Scientist: The target is an RcnB family protein from Ramlibacter algicola: MHVPHGPEFRRGARLPHELRARPYVVGNWRAYHLAPPRRGYEWVQVGPDFVLTAIGSGVIATVVLR

The starting minibinder is: SPEEVAALIEAVTIRVLRMILPYFPEDKKAELRDEKKLEEQFPDLAADVRAYLEGEGVPEAQVEAHLRSLERLVRSGRLFRIVREALR

The two are predicted to dock like this:
Amino acid sequence: MHVPHGPEFRRGARLPHELRARPYVVGNWRAYHLAPPRRGYEWVQVGPDFVLTAIGSGVIATVVLR
Amino acid sequence: SPEEVAALIEAVTIRVLRMILPYFPEDKKAELRDEKKLEEQFPDLAADVRAYLEGEGVPEAQVEAHLRSLERLVRSGRLFRIVREALR
């Protein structure tokens, strides 16, 4: 099936810096039943989806589609 | 960039449509396969998207961004094809 838009999030890609600030950065990850972020990483929420990203670089490590 | 962010928000909005539309009642799905009826029903569709996002705990500022993205899709004429593909 052809998808009109490319993949939303990819491991290894860089998340735009605008999404690495409020209201996208997730401090209360426990409330969303997410695993604790690894040292040097933070959770970012875009809609129902979550992306674990390296602080600073914004490189995506993990994608959780909800 | 603002353009990259808008594209990501739109992509997620489209994914939300793909997730919720198959669970609509069959008579509702039939209406959404007609472009004029889709446009007439847009406020109800937007309300369904909002309800889903709120139920998933999405912050209100993000919910509003997704609804603006959805409105751009209907105004640009792109929403109909997306809905048709989601209901295929």

Colleague: Every structure here, and every gain, loss or tie in binding, is computed rather than measured.

Scientist: Following L53K, how does the binder compare with the starting design, our template?

Colleague: It is predicted to bind far worse. Leu53, in binder helix 3, only grazes target Pro48, and with lysine no reliable binding pose emerges. The charge may disturb the binder's own packing.

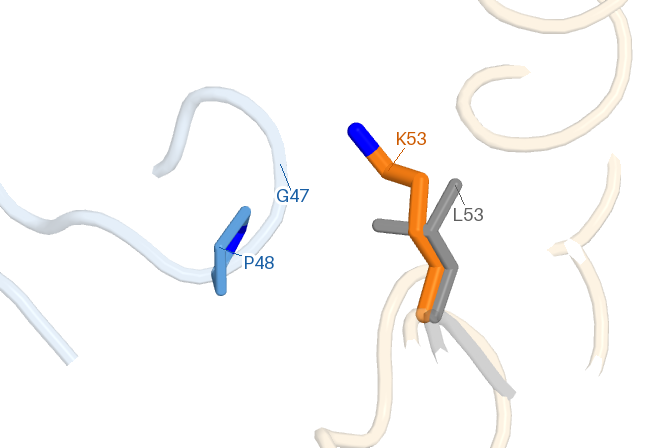
L53K overlaid on the template's pose near Gly47 and Pro48, with the old side chain gray, the new one orange and target residues blue. Only one of the repeated predictions is pictured each time, with dashes for its possible hydrogen bonds; the discussion ignores those that don't recur across predictions.

Scientist: Would R15Y count as an affinity-maturing mutation?

Colleague: No, it sharply erodes predicted affinity. Arg15, in binder helix 1, forms a salt bridge with target Asp49 and rests against Leu65. Tyrosine cannot supply that positive charge, and the complex becomes uncertain.

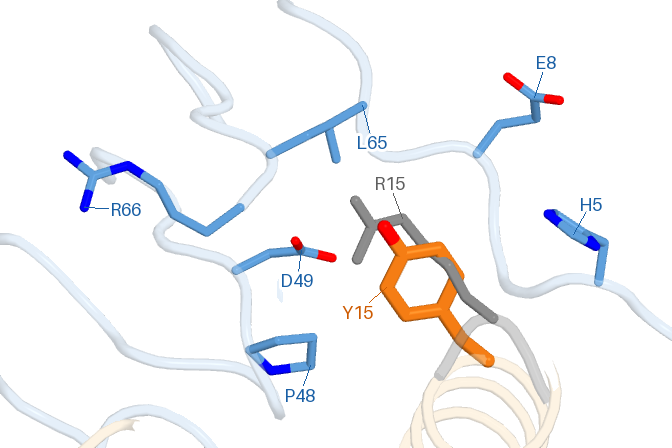
R15Y with target Glu8, Asp49 and Leu65.

Scientist: Suppose L8F were present. Would this be a poorer binder?

Colleague: Yes, a poorer one in the prediction. Leu8, in helix 1, lies against target Phe9, whereas the phenylalanine variant has no dependable pose. A rigid ring may be too bulky there.

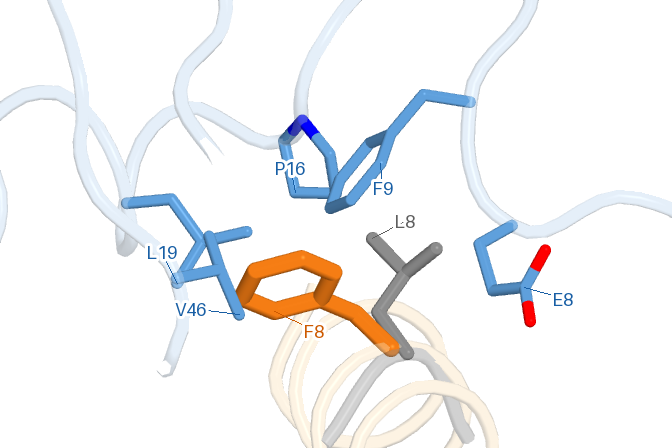
L8F overlaid on the template's pose near target Phe9, Pro16 and Leu19.

Scientist: How does the binder compare after S1Q, E10D, R15K and R88H together?

Colleague: Predicted binding is far worse, with no convincing pose. Binder Ser1 had a backbone hydrogen bond to target Glu18, while Glu10 and Arg88 had no lasting contacts. Lysine keeps the charge of Arg15 but may reach target Asp49 less well, though no single mutation can be blamed.

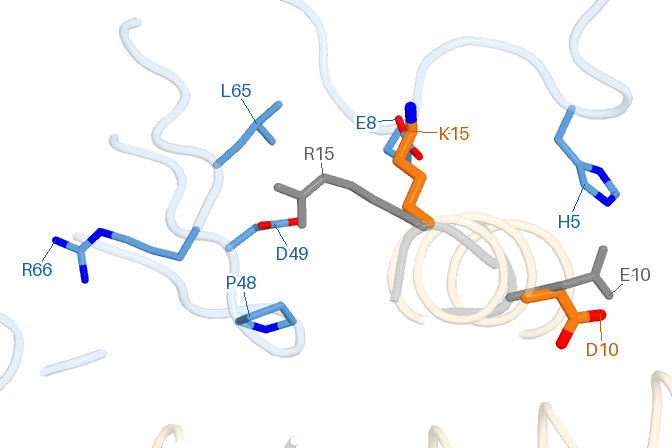
R15K and E10D overlaid on the template's pose near target Glu8, Asp49 and Leu65.

Scientist: Would M19I mature affinity?

Colleague: No, computed affinity falls steeply. Met19, in helix 1, leans on target Arg66, and isoleucine leaves the docking unresolved. This spot may need a longer, more flexible side chain.

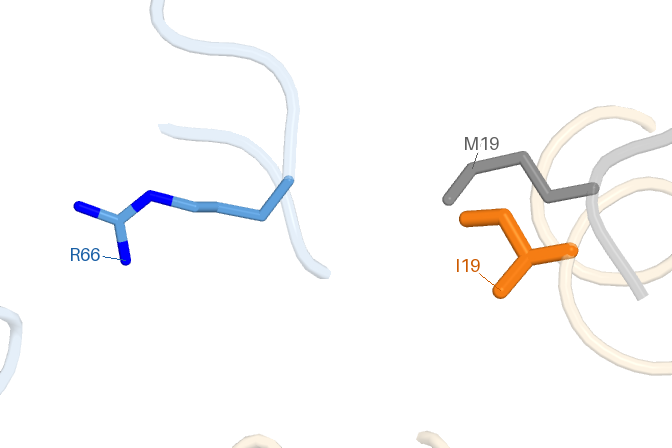
M19I with target Arg66.

Scientist: Would Y52R make it a poorer binder?

Colleague: Yes, it is expected to be poorer. Tyr52, in helix 3, sits against target Pro48, and arginine yields no trustworthy pose. Aromatic rings pair well with proline, which may be what is lost.

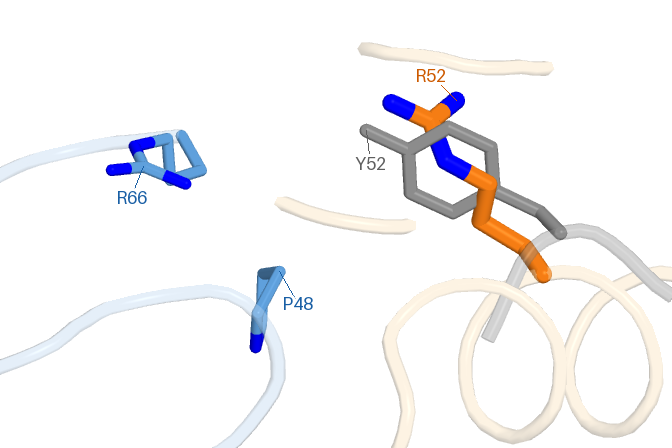
Y52R with target Pro48 and Arg66.

Scientist: Following M19R, how does it compare with the template?

Colleague: It is predicted to bind far better, and becomes the template. Arg19 only brushes target Arg66, where methionine rested, but binder Tyr52 gains a hydrogen bond to that residue's backbone. A long, positive side chain may suit the region near target Asp49, although the direct contacts hardly explain so large a gain.

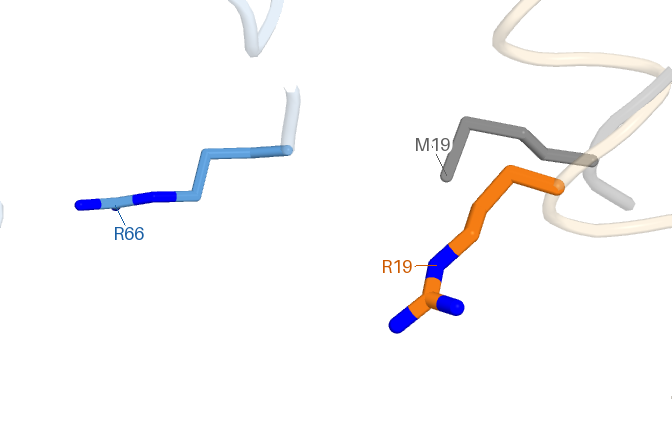
M19R with target Arg66.

Scientist: Is R18W affinity-maturing?

Colleague: No, it lowers predicted affinity. Arg18, in helix 1, touches and hydrogen-bonds to target His5. Tryptophan meets target Val3 instead, and binder Arg15 loses Leu65. A polar side chain may fit this end of the target better.

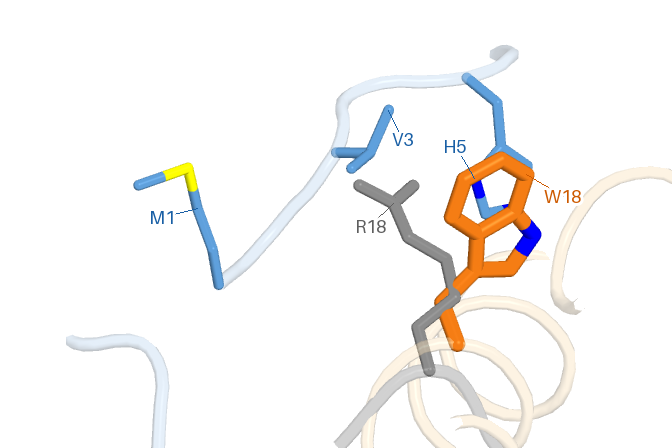
R18W with target Met1, Val3 and His5.

Scientist: Suppose V5R, A11V, G57D and A61V were all present. Would it be poorer?

Colleague: Yes, far poorer as modelled, with no settled pose. Binder Val5 nestles among target Pro16, Glu18 and Leu19, and Gly57 makes a backbone hydrogen bond to Tyr32. Binder Ala11 and Ala61 skim target Pro7 and Pro23, respectively. Arginine could disrupt the largely nonpolar patch, but the effects cannot be separated.

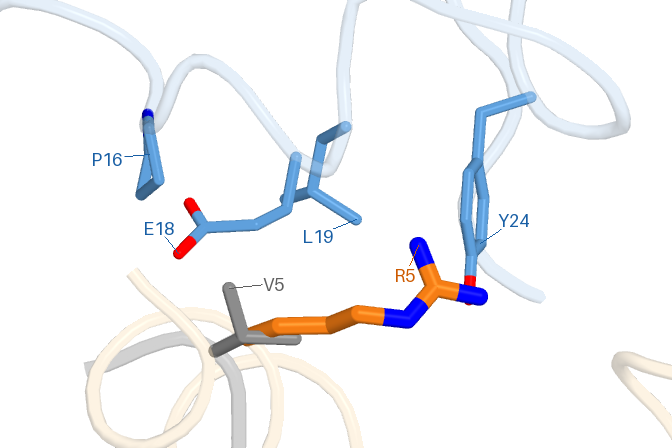
V5R overlaid on the template's pose near target Pro16, Glu18 and Leu19.

Scientist: How does it compare with V5I, A7V, V12K and I14T?

Colleague: It is predicted to bind far worse, and cannot be placed reliably. All four lie in helix 1: Val5 covers that same patch, Ala7 meets target Pro7, Val12 meets Phe9 and Val46, and Ile14 meets His5. Burying Lys12 against hydrophobic residues is a plausible cause, though not an isolated one.

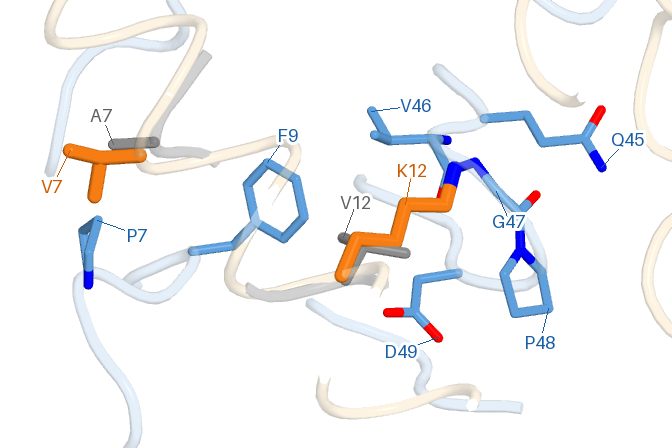
V12K and A7V overlaid on the template's pose near target Pro7, Phe9 and Val46.

Scientist: Would P59G mature affinity?

Colleague: No, modelled affinity declines. Pro59, in the loop before helix 4, lightly touches target Pro23 and Gln45, while glycine holds no contact. Binder Glu4 also loses target Pro16, and binder His66 loses its hydrogen bond to the Gly47 backbone. Proline's stiffness may keep the interface aligned.

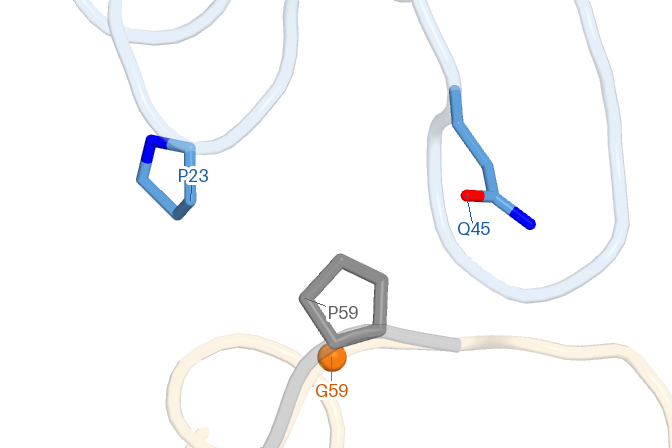
P59G with target Pro23 and Gln45.

Scientist: Would E56A, G57H, S69A and V74I together make it poorer?

Colleague: No, they give a better predicted binder, and the new template. Binder His57 keeps the backbone hydrogen bond to target Tyr32 and now also lies against it. Ala56 trades glutamate's packing on target Pro48 for glancing contacts with Tyr32, Gln45 and Pro48. Positions 69 and 74, in helix 4, stay out of steady contact. Binder Arg19 gains a salt bridge to Asp49, while Arg15 loses Leu65. The added contacts probably help, but the credit belongs to the group.

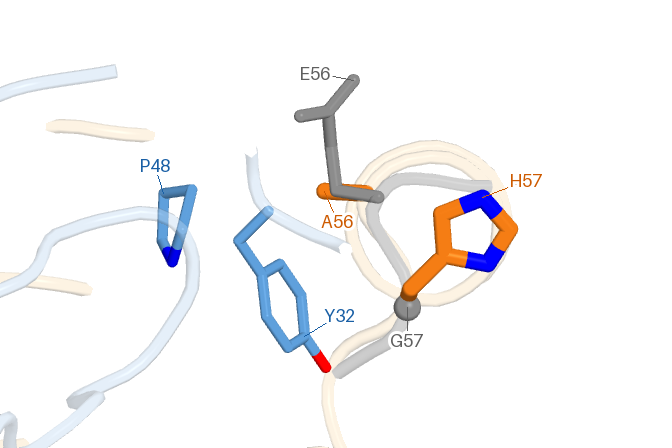
E56A and G57H with target Tyr32 and Pro48.

Scientist: Following P59L, how does it compare?

Colleague: Its computed binding is far worse. The light contacts of Pro59 with target Pro23 and Gln45 give way to an uncertain complex. As with glycine, the loop may miss proline's constraint.

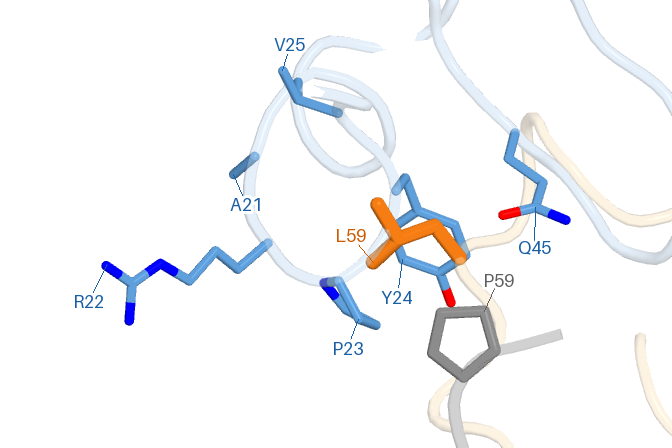
P59L overlaid on the template's pose near target Pro23, Tyr24 and Gln45.

Scientist: Would R18D be affinity-maturing?

Colleague: No, predicted affinity stays about flat, and the template keeps arginine. Arg18 rests on target His5, whereas aspartate touches and hydrogen-bonds to His2. Either charge seems acceptable beside these histidines.

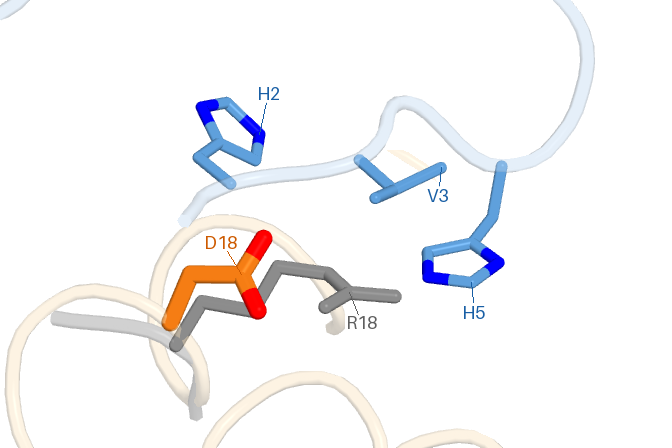
R18D with target His2, Val3 and His5.

Scientist: Suppose E4K were present. Would it be poorer?

Colleague: Yes, poorer in the model. Both side chains, early in helix 1, lie against target Pro16, so the contacts don't explain it. Repulsion from nearby target Arg14 is one possibility.

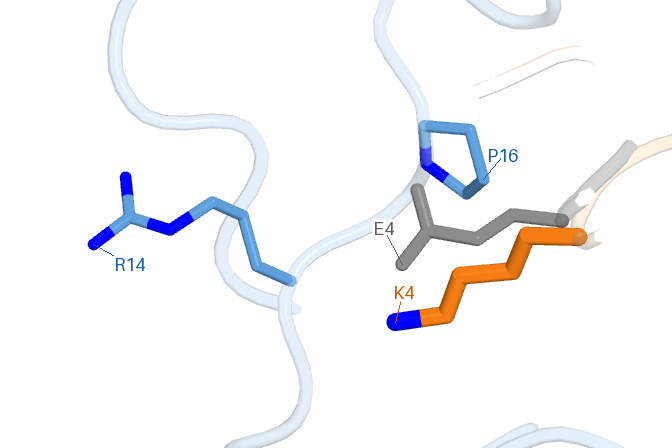
E4K with target Arg14 and Pro16.

Scientist: How does R15Y compare on this template?

Colleague: It is again predicted to bind far worse. The salt bridge from Arg15 to target Asp49 goes, and no reliable pose remains. Arg19, which also pairs with Asp49 in the template, apparently cannot compensate.

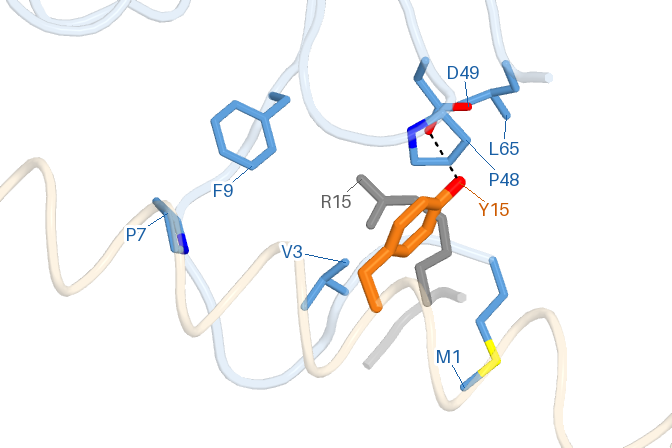
R15Y with target Phe9, Asp49 and Leu65.

Scientist: Would L8I mature affinity?

Colleague: Yes, predicted affinity rises, and this becomes the template. Ile8 keeps leucine's contacts with target Glu8, Phe9 and Pro16, and adds Leu19. Its branching may fill this patch more snugly without phenylalanine's bulk.

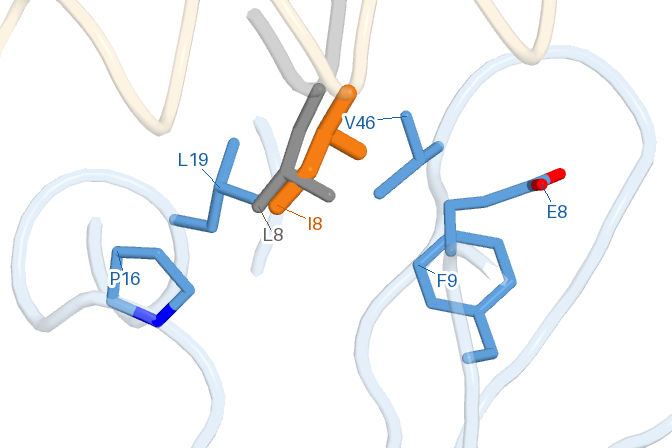
L8I with target Glu8, Phe9, Pro16 and Leu19.

Scientist: Would R15V make it a poorer binder?

Colleague: Yes, a far poorer one by prediction. Arg15 now forms salt bridges with target Glu8 and Asp49. Valine instead touches target Val3 and His5, and binder Arg18 also picks up Val3, but these contacts seemingly cannot replace the charge pairs.

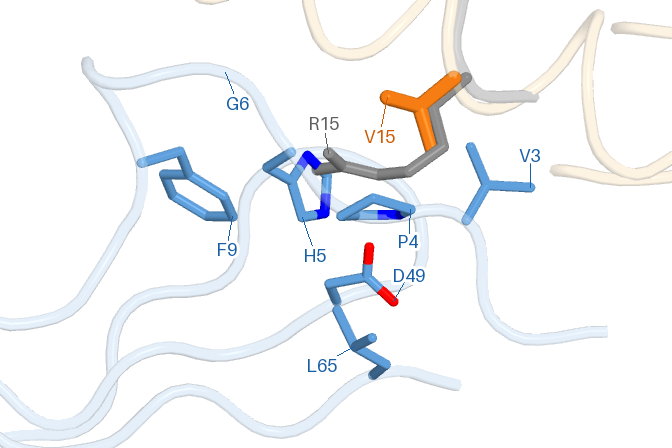
R15V with target Val3, His5 and Asp49.

Scientist: Which design is best overall?

Colleague: The one carrying L8I, M19R, E56A, G57H, S69A and V74I. It is predicted to bind far better than the start, with a confidently modelled interface: SPEEVAAIIEAVTIRVLRRILPYFPEDKKAELRDEKKLEEQFPDLAADVRAYLEGAHVPEAQVEAHLRALERLIRSGRLFRIVREALR

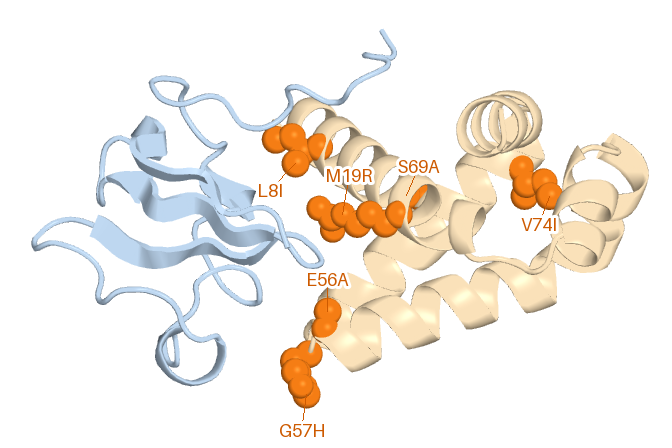
The final complex, with the target pale blue, the binder pale orange and side chains that differ from the start as orange spheres.

Scientist: So what does this target want from a binder?

Colleague: The predictions favor a helix 1 that offers both charge and compact hydrophobic groups. Binder Arg15 and Arg19 pair with target Asp49, and Arg15 also with Glu8. Binder Val5, Ile8 and Val12 cover the surface formed by target Phe9, Pro16, Leu19 and Val46. Position 18 accepts arginine or aspartate.

Around target Gly47 and Pro48, they favor keeping binder Tyr52 against the proline, with Gln62 and His66 hydrogen-bonding to the target backbone. In the binder's loop, Pro59 is preferred, and His57 against target Tyr32 is part of a favorable combination.

They disfavor replacing Arg15 or Pro59, large aromatics at 8 or 18, isoleucine at 19, and positive charges at 4, 52 or 53. Charges at 5 and 12 also look risky, though those appear only alongside other mutations.